# Paired mutations in a nanobody directed at BasR

The site on BasR, a transcriptional regulatory protein of Enterobacteriaceae, posed a problem of mixed chemistry. Its helices and loops placed charged and polar side chains beside hydrophobic ones, so a binder had to cover nonpolar surface without stranding polar groups away from water.

Target sequence: MIRRYQGHSDNLLSDGDLTLNLQTQQVLQQSRPVEVTPKEFALLTRLIMRTGQTVHRETLQQDIYSWQDDPGSNTLEVHIHNLRRKLGRDRIKTVRGVGYRLESQK

Starting nanobody (VHH) sequence: QVQLVESGGGLVQAGGSLRLSCAASGFTLSYLWMAWFRRAPGKEREFVAAINFAGVNFFYTDSVKGRFTISRDHAKNTVSLQMNSLRPEDTAVYYCAATTLPSRKLTVESFNYWGQGTRVTVSA

Backbone model:
């Protein structure tokens, strides 16, 4: 229950200085707001709930697309790029051929 | 083991409201979508509403738009369906469903976990 929030009544998820409010969709890093799109928030939600674990590219793809979206676009990589720019290059790691992982901060 | 348990069904007069709840257990946060389907007497199950894992994407069948609201409570690991302005044609058994498999369609075949259903009866 610890440092990682999962299923809290306040809907707050955190790892180190990164905090996600699932009710408001607000993201804070170092206690400062980080402006994210709904797709970026969806990716972060999956990644932070699986901190330290690789999330397959196909799972992340499904988190940000509906069946009305064009499935052939490379938009996942764009959203990951934007998240890295906003949060720092070392927070999200690429696992070549597999997907992405949020690195735990202690 | 994965379990989905619906609650909140019952008898209500037309124009009334009900809130259905689906408690999910055993998933370890691995699902992609949760949804409500319904089966009216003599008919097949039809899609009603869906919400993705992060709670930012929603879909509704046309006949319930503006009247039903799907929502998720991460703390309780539940998905709810608030049903307002109920009509007799909303009478059905409502099923909670979830999928852990990638799919481009939100149909019965896309969902690999199902609850037992909760009955909703809307009287004239």
């Amino acid at each position: 229950m610890i440092r990682r929030y999962q299923g809290h009544s306040d809907n707050l998820l955190s790892d180190g200085d990164l905090t996600l409010n699932l009710q408001t969709q607000q993201v804070l890093q170092q206690s400062r707001p980080v402006e994210v799109t709904p797709k970026e928030f969806a990716l972060l939600t999956r990644l932070i709930m699986r901190t330290g674990q690789t999330v397959h590219r196909e799972t992340l793809q499904q988190d940000i697309y509906s069946w009305q979206d064009d499935p052939g676009s490379n938009t996942l990589e764009v959203h990951i790029h934007n998240l890295r720019r906003k949060l720092g290059r070392d927070r999200i790691k690429t696992v070549r051929g597999v997907g992405y992982r949020l690195e735990s901060q202690k | 083991q994965v379990q989905l348990v619906e609650s909140g069904g019952g008898l209500v007069q037309a124009g009334g409201s009900l809130r259905l709840s689906c408690a999910a257990s055993g998933f370890t946060l691995s699902y992609l979508w949760m949804a409500w389907f319904r089966r009216a007497p003599g008919k097949e199950r039809e899609f009603v509403a869906a919400i993705n894992f992060a709670g930012v994407n929603f879909f509704y069948t046309d006949s319930v738009k503006g009247r039903f609201t799907i929502s998720r409570d991460h703390a309780k690991n539940t998905v709810s369906l608030q049903m307002n302005s109920l009509r007799p044609e909303d009478t059905a058994v409502y099923y909670c469903a979830a999928t852990t498999l990638p799919s481009r369609k939100l149909t019965v075949e896309s969902f690999n976990y199902w609850g037992q259903g909760t009955r909703v009866t809307v009287s004239a």

All structures, and all verdicts on whether binding rose, fell or held, were computed rather than measured. Residues were numbered sequentially along each chain, not by an antibody scheme. Each step was made on, and compared with, the best design so far, termed the current lead.

## Step 1: p.Ser30Asp/p.Asn57Phe

In short, p.Ser30Asp/p.Asn57Phe gave far better predicted binding than the starting design. In CDR1, Ser30 had only grazed BasR Arg46 and Arg50, whereas Asp30 formed a salt bridge with Arg50, although binder Leu29 lost its backbone hydrogen bond to that arginine. In CDR2, Asn57 had made little contact, whereas Phe57 lay against target Pro38, Lys39, Ile64 and Ser66. Charge pairing and burial of the ring may both have contributed. The variant became the current lead.

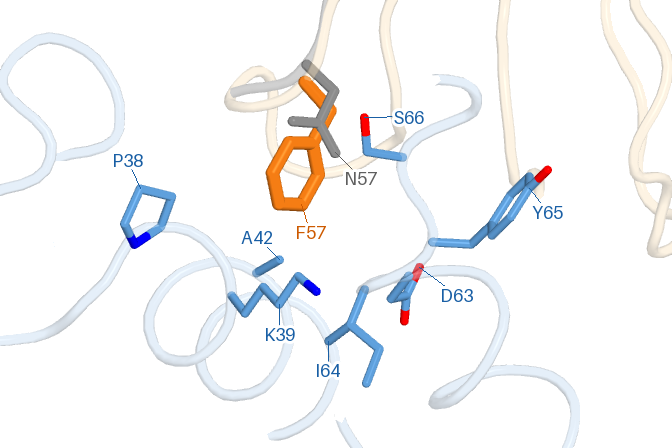
Close-up of p.Asn57Phe (old side chain gray, new orange) with target residues in blue, including Pro38, Lys39, Ile64 and Ser66. Only one of the repeated predictions is pictured each time, with dashes for its possible hydrogen bonds; the description keeps to bonds found in a majority of the models.

## Step 2: p.Asp30Tyr/p.Ala54Ile

The p.Asp30Tyr/p.Ala54Ile pair was expected to make a much looser binder and was not kept. Tyr30 exchanged the salt bridge for contacts with target Arg4, Asp10 and Leu22. In CDR2, Ile54 added target Phe41 to the alanine's partners, Ala42 and Thr45. The nanobody shifted, gaining some packing but losing hydrogen bonds to target Arg46 and Asp63, which suggested that the original pose could not accommodate the added bulk.

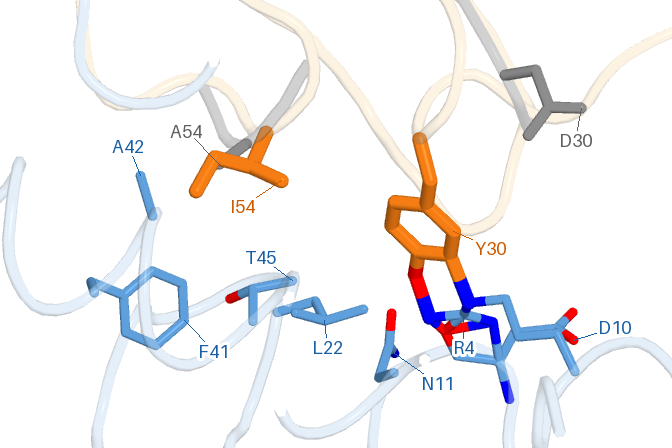
The p.Asp30Tyr/p.Ala54Ile mutations near target Arg4, Asp10, Leu22, Phe41, Ala42 and Thr45, with the old binder laid onto the new pose.

## Step 3: p.Leu32Asn/p.Phe53Lys

Predicted affinity for p.Leu32Asn/p.Phe53Lys fell sharply, and the current lead stood. Leu32 in CDR1 had rested on target Thr59 and Gln62, and Phe53 in CDR2 on target Thr45, Arg46 and Met49. The variant could not be placed reliably, so its contacts were unknown. Lost hydrophobic packing and a positive charge near target Arg46 were plausible causes.

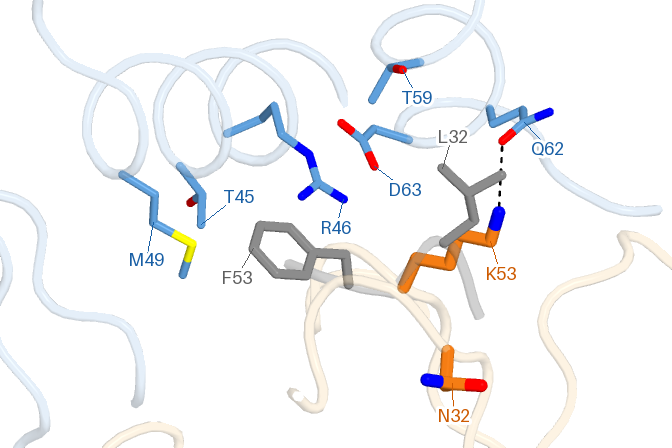
The p.Leu32Asn/p.Phe53Lys mutations with target Thr45, Arg46, Met49, Thr59 and Gln62.

## Step 4: p.Val56Glu/p.Lys105Trp

For p.Val56Glu/p.Lys105Trp, the predicted outcome was a large loss of affinity. Val56 in CDR2 had contacted target Gln25, Pro38 and Phe41, while Lys105 in CDR3 had only brushed target Trp67. No dependable pose emerged. A carboxylate may have suited the valine's largely nonpolar surroundings poorly, but the bulky tryptophan could also have been responsible. Both were dropped.

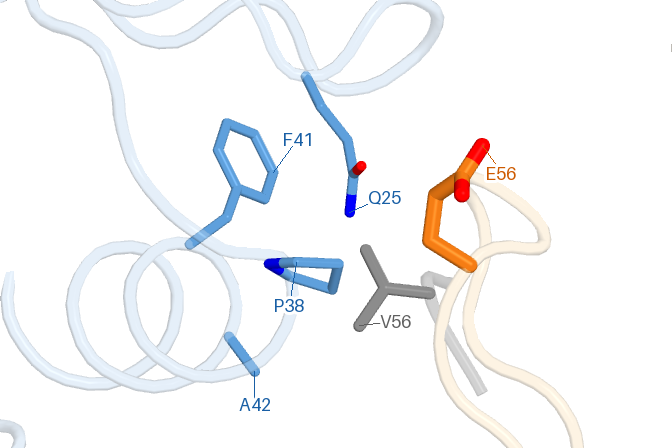
The p.Val56Glu mutation with target Gln25, Pro38, Phe41 and Ala42.

## Step 5: p.Ala54Ile/p.Ser103Leu

The p.Ala54Ile/p.Ser103Leu pair seemed to hurt predicted binding severely and was discarded. Binder Ala54 had sat against helical target residues Ala42 and Thr45, and Ser103 in CDR3 had made backbone hydrogen bonds to target Gln62 and Trp67. The new complex was too uncertain to interpret. As in step 2, a branched residue at position 54 may have crowded the helix.

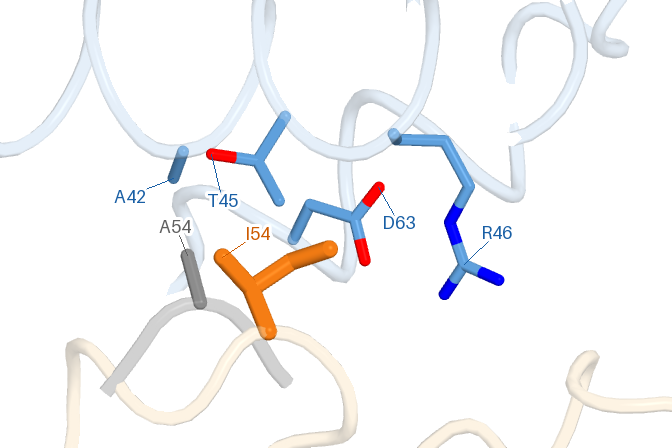
The p.Ala54Ile mutation with target Ala42, Thr45, Arg46 and Asp63.

## Step 6: p.Asp30Glu/p.Phe57Leu

The p.Asp30Glu/p.Phe57Leu variant was predicted to bind far less tightly than the current lead, which was retained. Glu30 kept the negative charge but lay against target Leu22 and Met49 instead of pairing with Arg50. Of the phenylalanine's partners, Leu57 held only target Ile64. Hydrogen bonds to target Arg46 and Asp63 also disappeared, and new contacts with Arg4 and Asp63 apparently did not compensate.

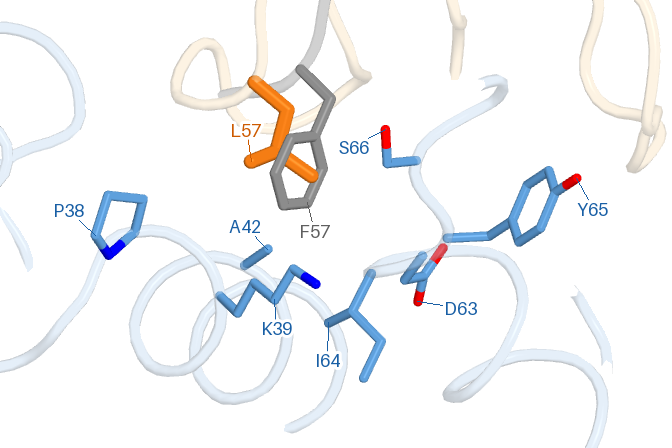
The p.Phe57Leu mutation with target Pro38, Lys39, Ile64 and Ser66.

## Step 7: p.Met34Asp/p.Phe58Thr

In brief, p.Met34Asp/p.Phe58Thr was predicted to improve binding, and the variant became the current lead. Neither position 34 in CDR1 nor position 58 in CDR2 touched BasR consistently, before or after mutation. The salt bridge from binder Asp30 to target Arg50 was even lost, so the contacts did not explain the gain.

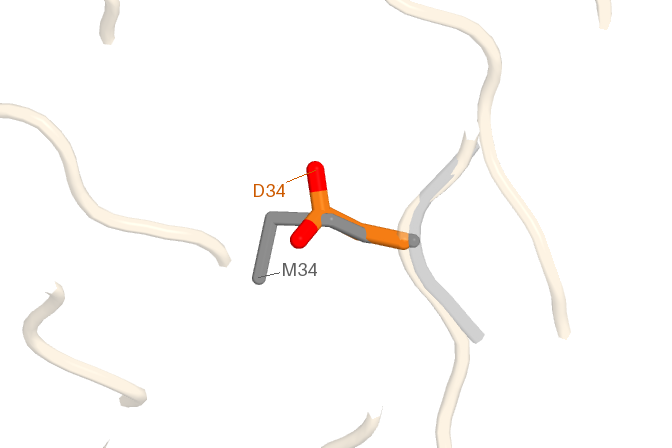
The p.Met34Asp mutation, with no target residue close enough to be drawn.

## Step 8: p.Val56Phe/p.Phe57Asp

Introducing p.Val56Phe/p.Phe57Asp greatly loosened modelled binding, and neither mutation was kept. Phe56 met target Ala42 and Ile64 in place of the valine's partners, Pro38 and Phe41. Asp57 retained target Ser66 but gave up Pro38, Lys39 and Ile64. A ring at the neighboring position thus appeared unable to make up for replacing Phe57 with a small acid.

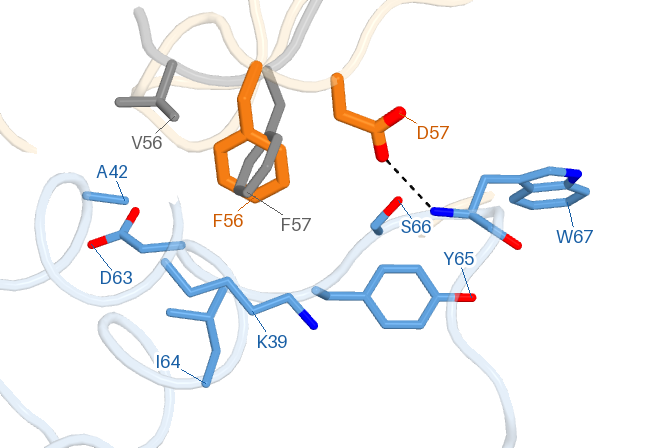
The p.Val56Phe/p.Phe57Asp mutations with target Lys39, Ala42, Ile64 and Ser66.

## Step 9: p.Trp33Asn/p.Ala54Leu

Predicted affinity for p.Trp33Asn/p.Ala54Leu went down, leaving the current lead in place. Asn33 in CDR1 preserved the tryptophan's contact with target Trp67. Leu54 reached beyond target Ala42 and Thr45 to Arg46, Met49 and Asp63, but binder Phe53 lost its hold on target Thr45 and Arg46. The leucine may have competed with its neighbor for the same surface. The return of the binder's Asp30 salt bridge did not rescue the variant.

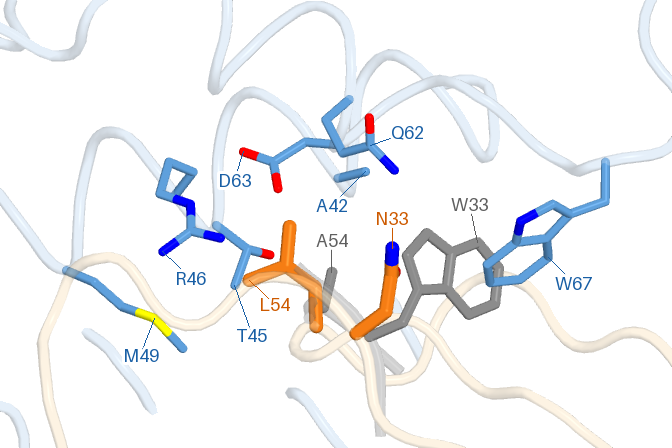
The p.Trp33Asn/p.Ala54Leu mutations with target Ala42, Thr45, Arg46, Met49, Asp63 and Trp67.

## Step 10: p.Tyr31Phe/p.Trp33Lys

For p.Tyr31Phe/p.Trp33Lys, the computed outcome was a large gain of affinity, and both CDR1 mutations were carried forward. Phe31 kept the tyrosine's backbone hydrogen bond to target Arg46. Trp33 had leaned on target Trp67, whereas Lys33 only skimmed Gln62 and Trp67. Elsewhere, binder Asp30 regained its salt bridge and binder Phe57 reached target Trp67, while binder Val56 left target Pro38. The benefit may therefore have been indirect, and it could not be assigned to either mutation.

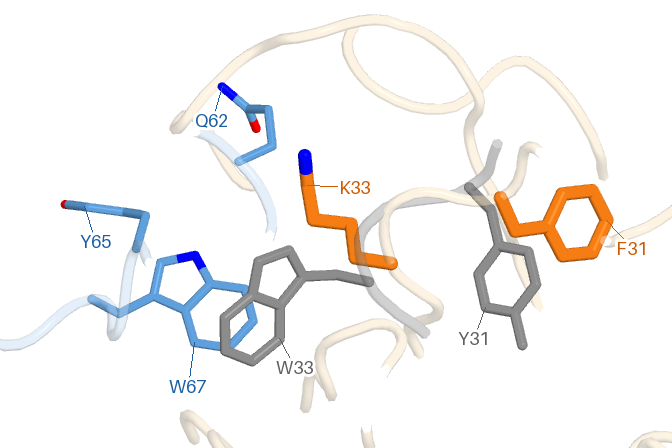
The p.Tyr31Phe/p.Trp33Lys mutations with target Gln62, Tyr65 and Trp67.

## Step 11: p.Ala50Trp/p.Val56His

The p.Ala50Trp/p.Val56His pair in CDR2 appeared to weaken modelled binding and was set aside. Ala50 had fitted against target Trp67, whereas Trp50 merely grazed target Tyr65. His56 touched more of BasR than valine had and hydrogen-bonded to the backbone of its Pro38. However, hydrogen bonds to target Arg46 and Asp63 vanished, as did the contact of binder Phe57 with Trp67, suggesting that the larger residues disturbed the wider fit.

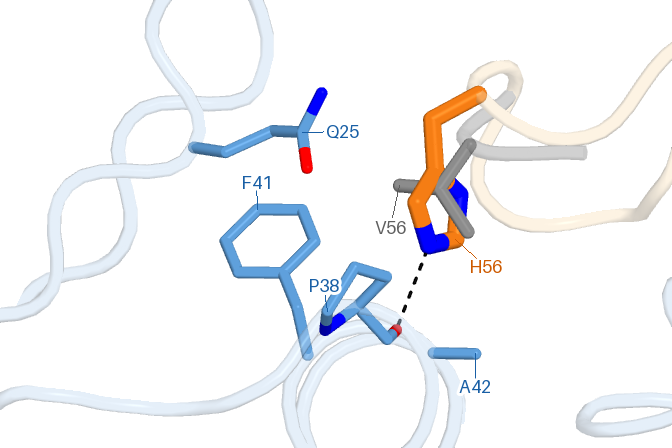
The p.Val56His mutation with target Gln25, Pro38, Phe41 and Ala42.

## Step 12: p.Phe53Leu/p.Gly55Leu

The p.Phe53Leu/p.Gly55Leu variant was expected to bind much less tightly than the current lead and was rejected. Leu53 kept target Met49 but lost Thr45 and Arg46, perhaps because it lacked a broad, flat face to span the helix. Gly55 had scarcely reached target Gln25, while Leu55 contacted target Leu22. Replacing glycine may also have strained CDR2.

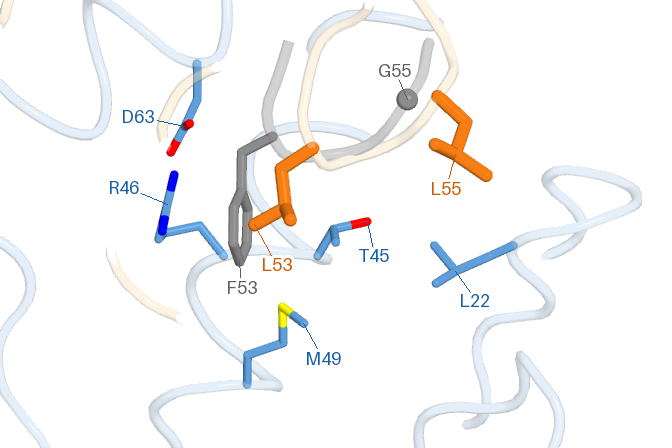
The p.Phe53Leu/p.Gly55Leu mutations with target Leu22, Thr45, Arg46 and Met49.

## Step 13: p.Leu32Tyr/p.Thr58Tyr

Put briefly, p.Leu32Tyr/p.Thr58Tyr worsened computed binding, and it was not adopted. Tyr32 retained the leucine's packing against target Thr59 and Gln62 and added a hydrogen bond to Thr59. Binder position 58 remained at the fringe of target Trp67, to which binder Arg104 gained a backbone hydrogen bond. These contacts did not account for the decline.

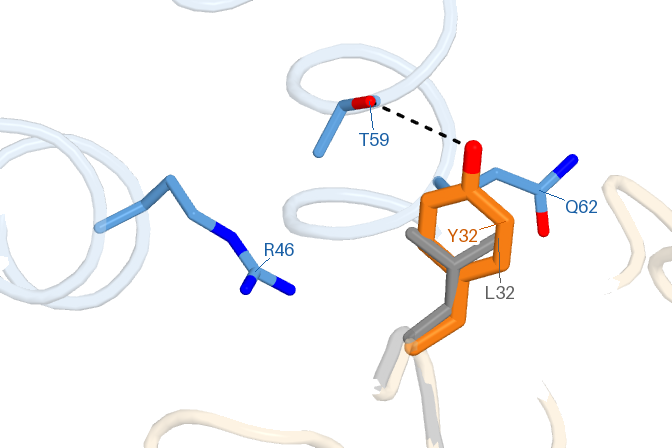
The p.Leu32Tyr mutation with target Arg46, Thr59 and Gln62.

## Step 14: p.Leu29Phe/p.Phe31Ile

The p.Leu29Phe/p.Phe31Ile pair made predicted binding neither tighter nor looser, so the current lead remained. Both CDR1 positions kept their backbone hydrogen bonds to target Arg46, although Phe29 lacked the leucine's contact with target Arg50. Reliance on the main chain probably explained this tolerance.

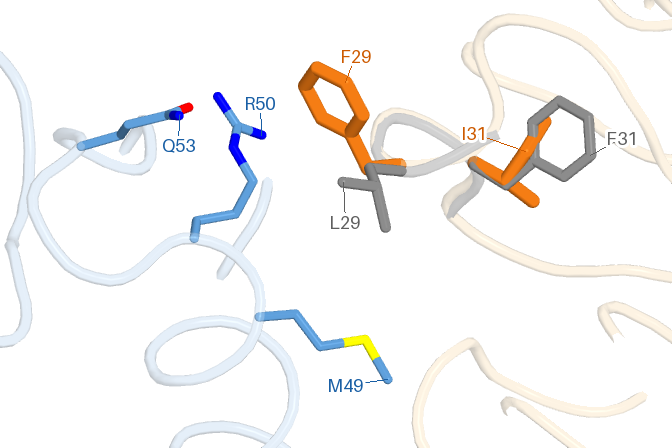
The p.Leu29Phe/p.Phe31Ile mutations with target Met49, Arg50 and Gln53.

## Step 15: p.Phe57Met/p.Ser103Asn

Predicted affinity for p.Phe57Met/p.Ser103Asn decreased, and the pair was dropped. Met57 still met target Lys39, Ile64 and Ser66 but not Pro38 or Trp67, suggesting that a flexible chain only partly replaced the ring. Asn103 lost the serine's backbone hydrogen bond to target Gln62, which may have added to the cost.

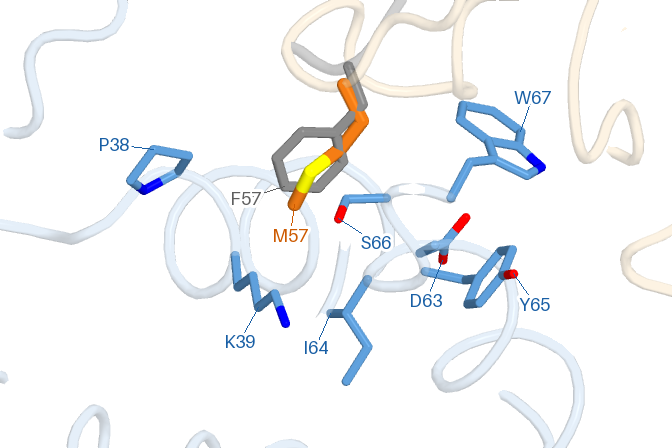
The p.Phe57Met mutation with target Pro38, Lys39, Ile64, Ser66 and Trp67.

## Step 16: p.Phe31Ile/p.Ser110Thr

For p.Phe31Ile/p.Ser110Thr, the prediction was essentially unchanged affinity, and the current lead was kept. Ile31 again preserved the backbone hydrogen bond to target Arg46, and neither serine nor threonine at CDR3 position 110 made lasting contact. Together with step 14, this implied that binder position 31 did not need a ring.

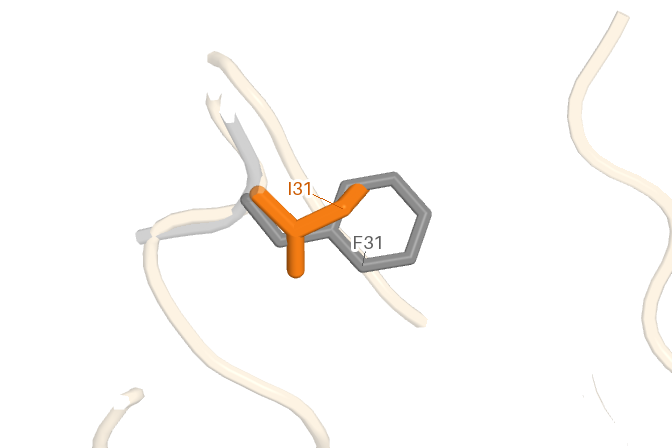
The p.Phe31Ile mutation, with no target residue near enough to be drawn.

## Step 17: p.Ala50Phe/p.Phe57Glu

The p.Ala50Phe/p.Phe57Glu variant was predicted to bind far less tightly than the current lead and was discarded. Phe50 lost the alanine's contact with target Trp67. Glu57 hydrogen-bonded to target Ser66 but abandoned Pro38, Lys39, Ile64 and Trp67, consistent with a poor match between a carboxylate and this largely nonpolar patch. Binder framework residues Asp73, His74 and Ala75 also lost hydrogen bonds to target Asn11.

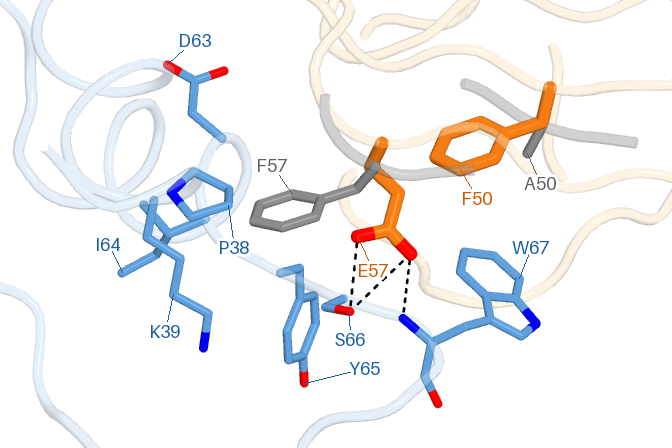
The p.Ala50Phe/p.Phe57Glu mutations with target Pro38, Lys39, Ile64, Ser66 and Trp67.

## The final design and the preferences of the site

The best design overall was the step 10 variant, p.Ser30Asp/p.Tyr31Phe/p.Trp33Lys/p.Met34Asp/p.Asn57Phe/p.Phe58Thr. It ranked far above the start in predicted binding, and its interface was modelled with confidence.

Final sequence: QVQLVESGGGLVQAGGSLRLSCAASGFTLDFLKDAWFRRAPGKEREFVAAINFAGVFTFYTDSVKGRFTISRDHAKNTVSLQMNSLRPEDTAVYYCAATTLPSRKLTVESFNYWGQGTRVTVSA

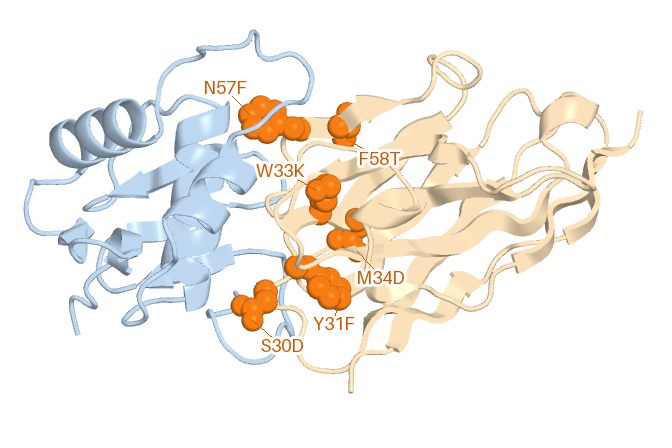
The whole final complex, with BasR pale blue, the nanobody pale orange and side chains that differ from the start as orange spheres.

Because mutations came in pairs, preferences at single positions remained inferences. The predictions favored aromatic rings in CDR2, with Phe53 across target Thr45, Arg46 and Met49, and Phe57 among target Pro38, Lys39, Ile64, Ser66 and Trp67. Around these they favored compact binder residues: Ala50, Ala54, Gly55 and Val56.

In CDR1, they favored the short acid Asp30 facing target Arg50, although its salt bridge did not track every outcome, and the aliphatic Leu32 against target Thr59 and Gln62. Binder positions 29 and 31 held target Arg46 through the backbone and tolerated the hydrophobic exchanges tried. Hydrogen bonds from binder Asn52, Ser103 and the framework reached target Asp63, Gln62 and Asn11, respectively. The binder's polar Lys33, Asp34 and Thr58 accompanied predicted gains despite little direct contact.

The predictions disfavored variants that removed either CDR2 ring, enlarged its compact neighbors, placed an acid at binder position 56 or 57, or replaced binder Asp30, Leu32 or Ser103, even when the new side chain made additional contacts.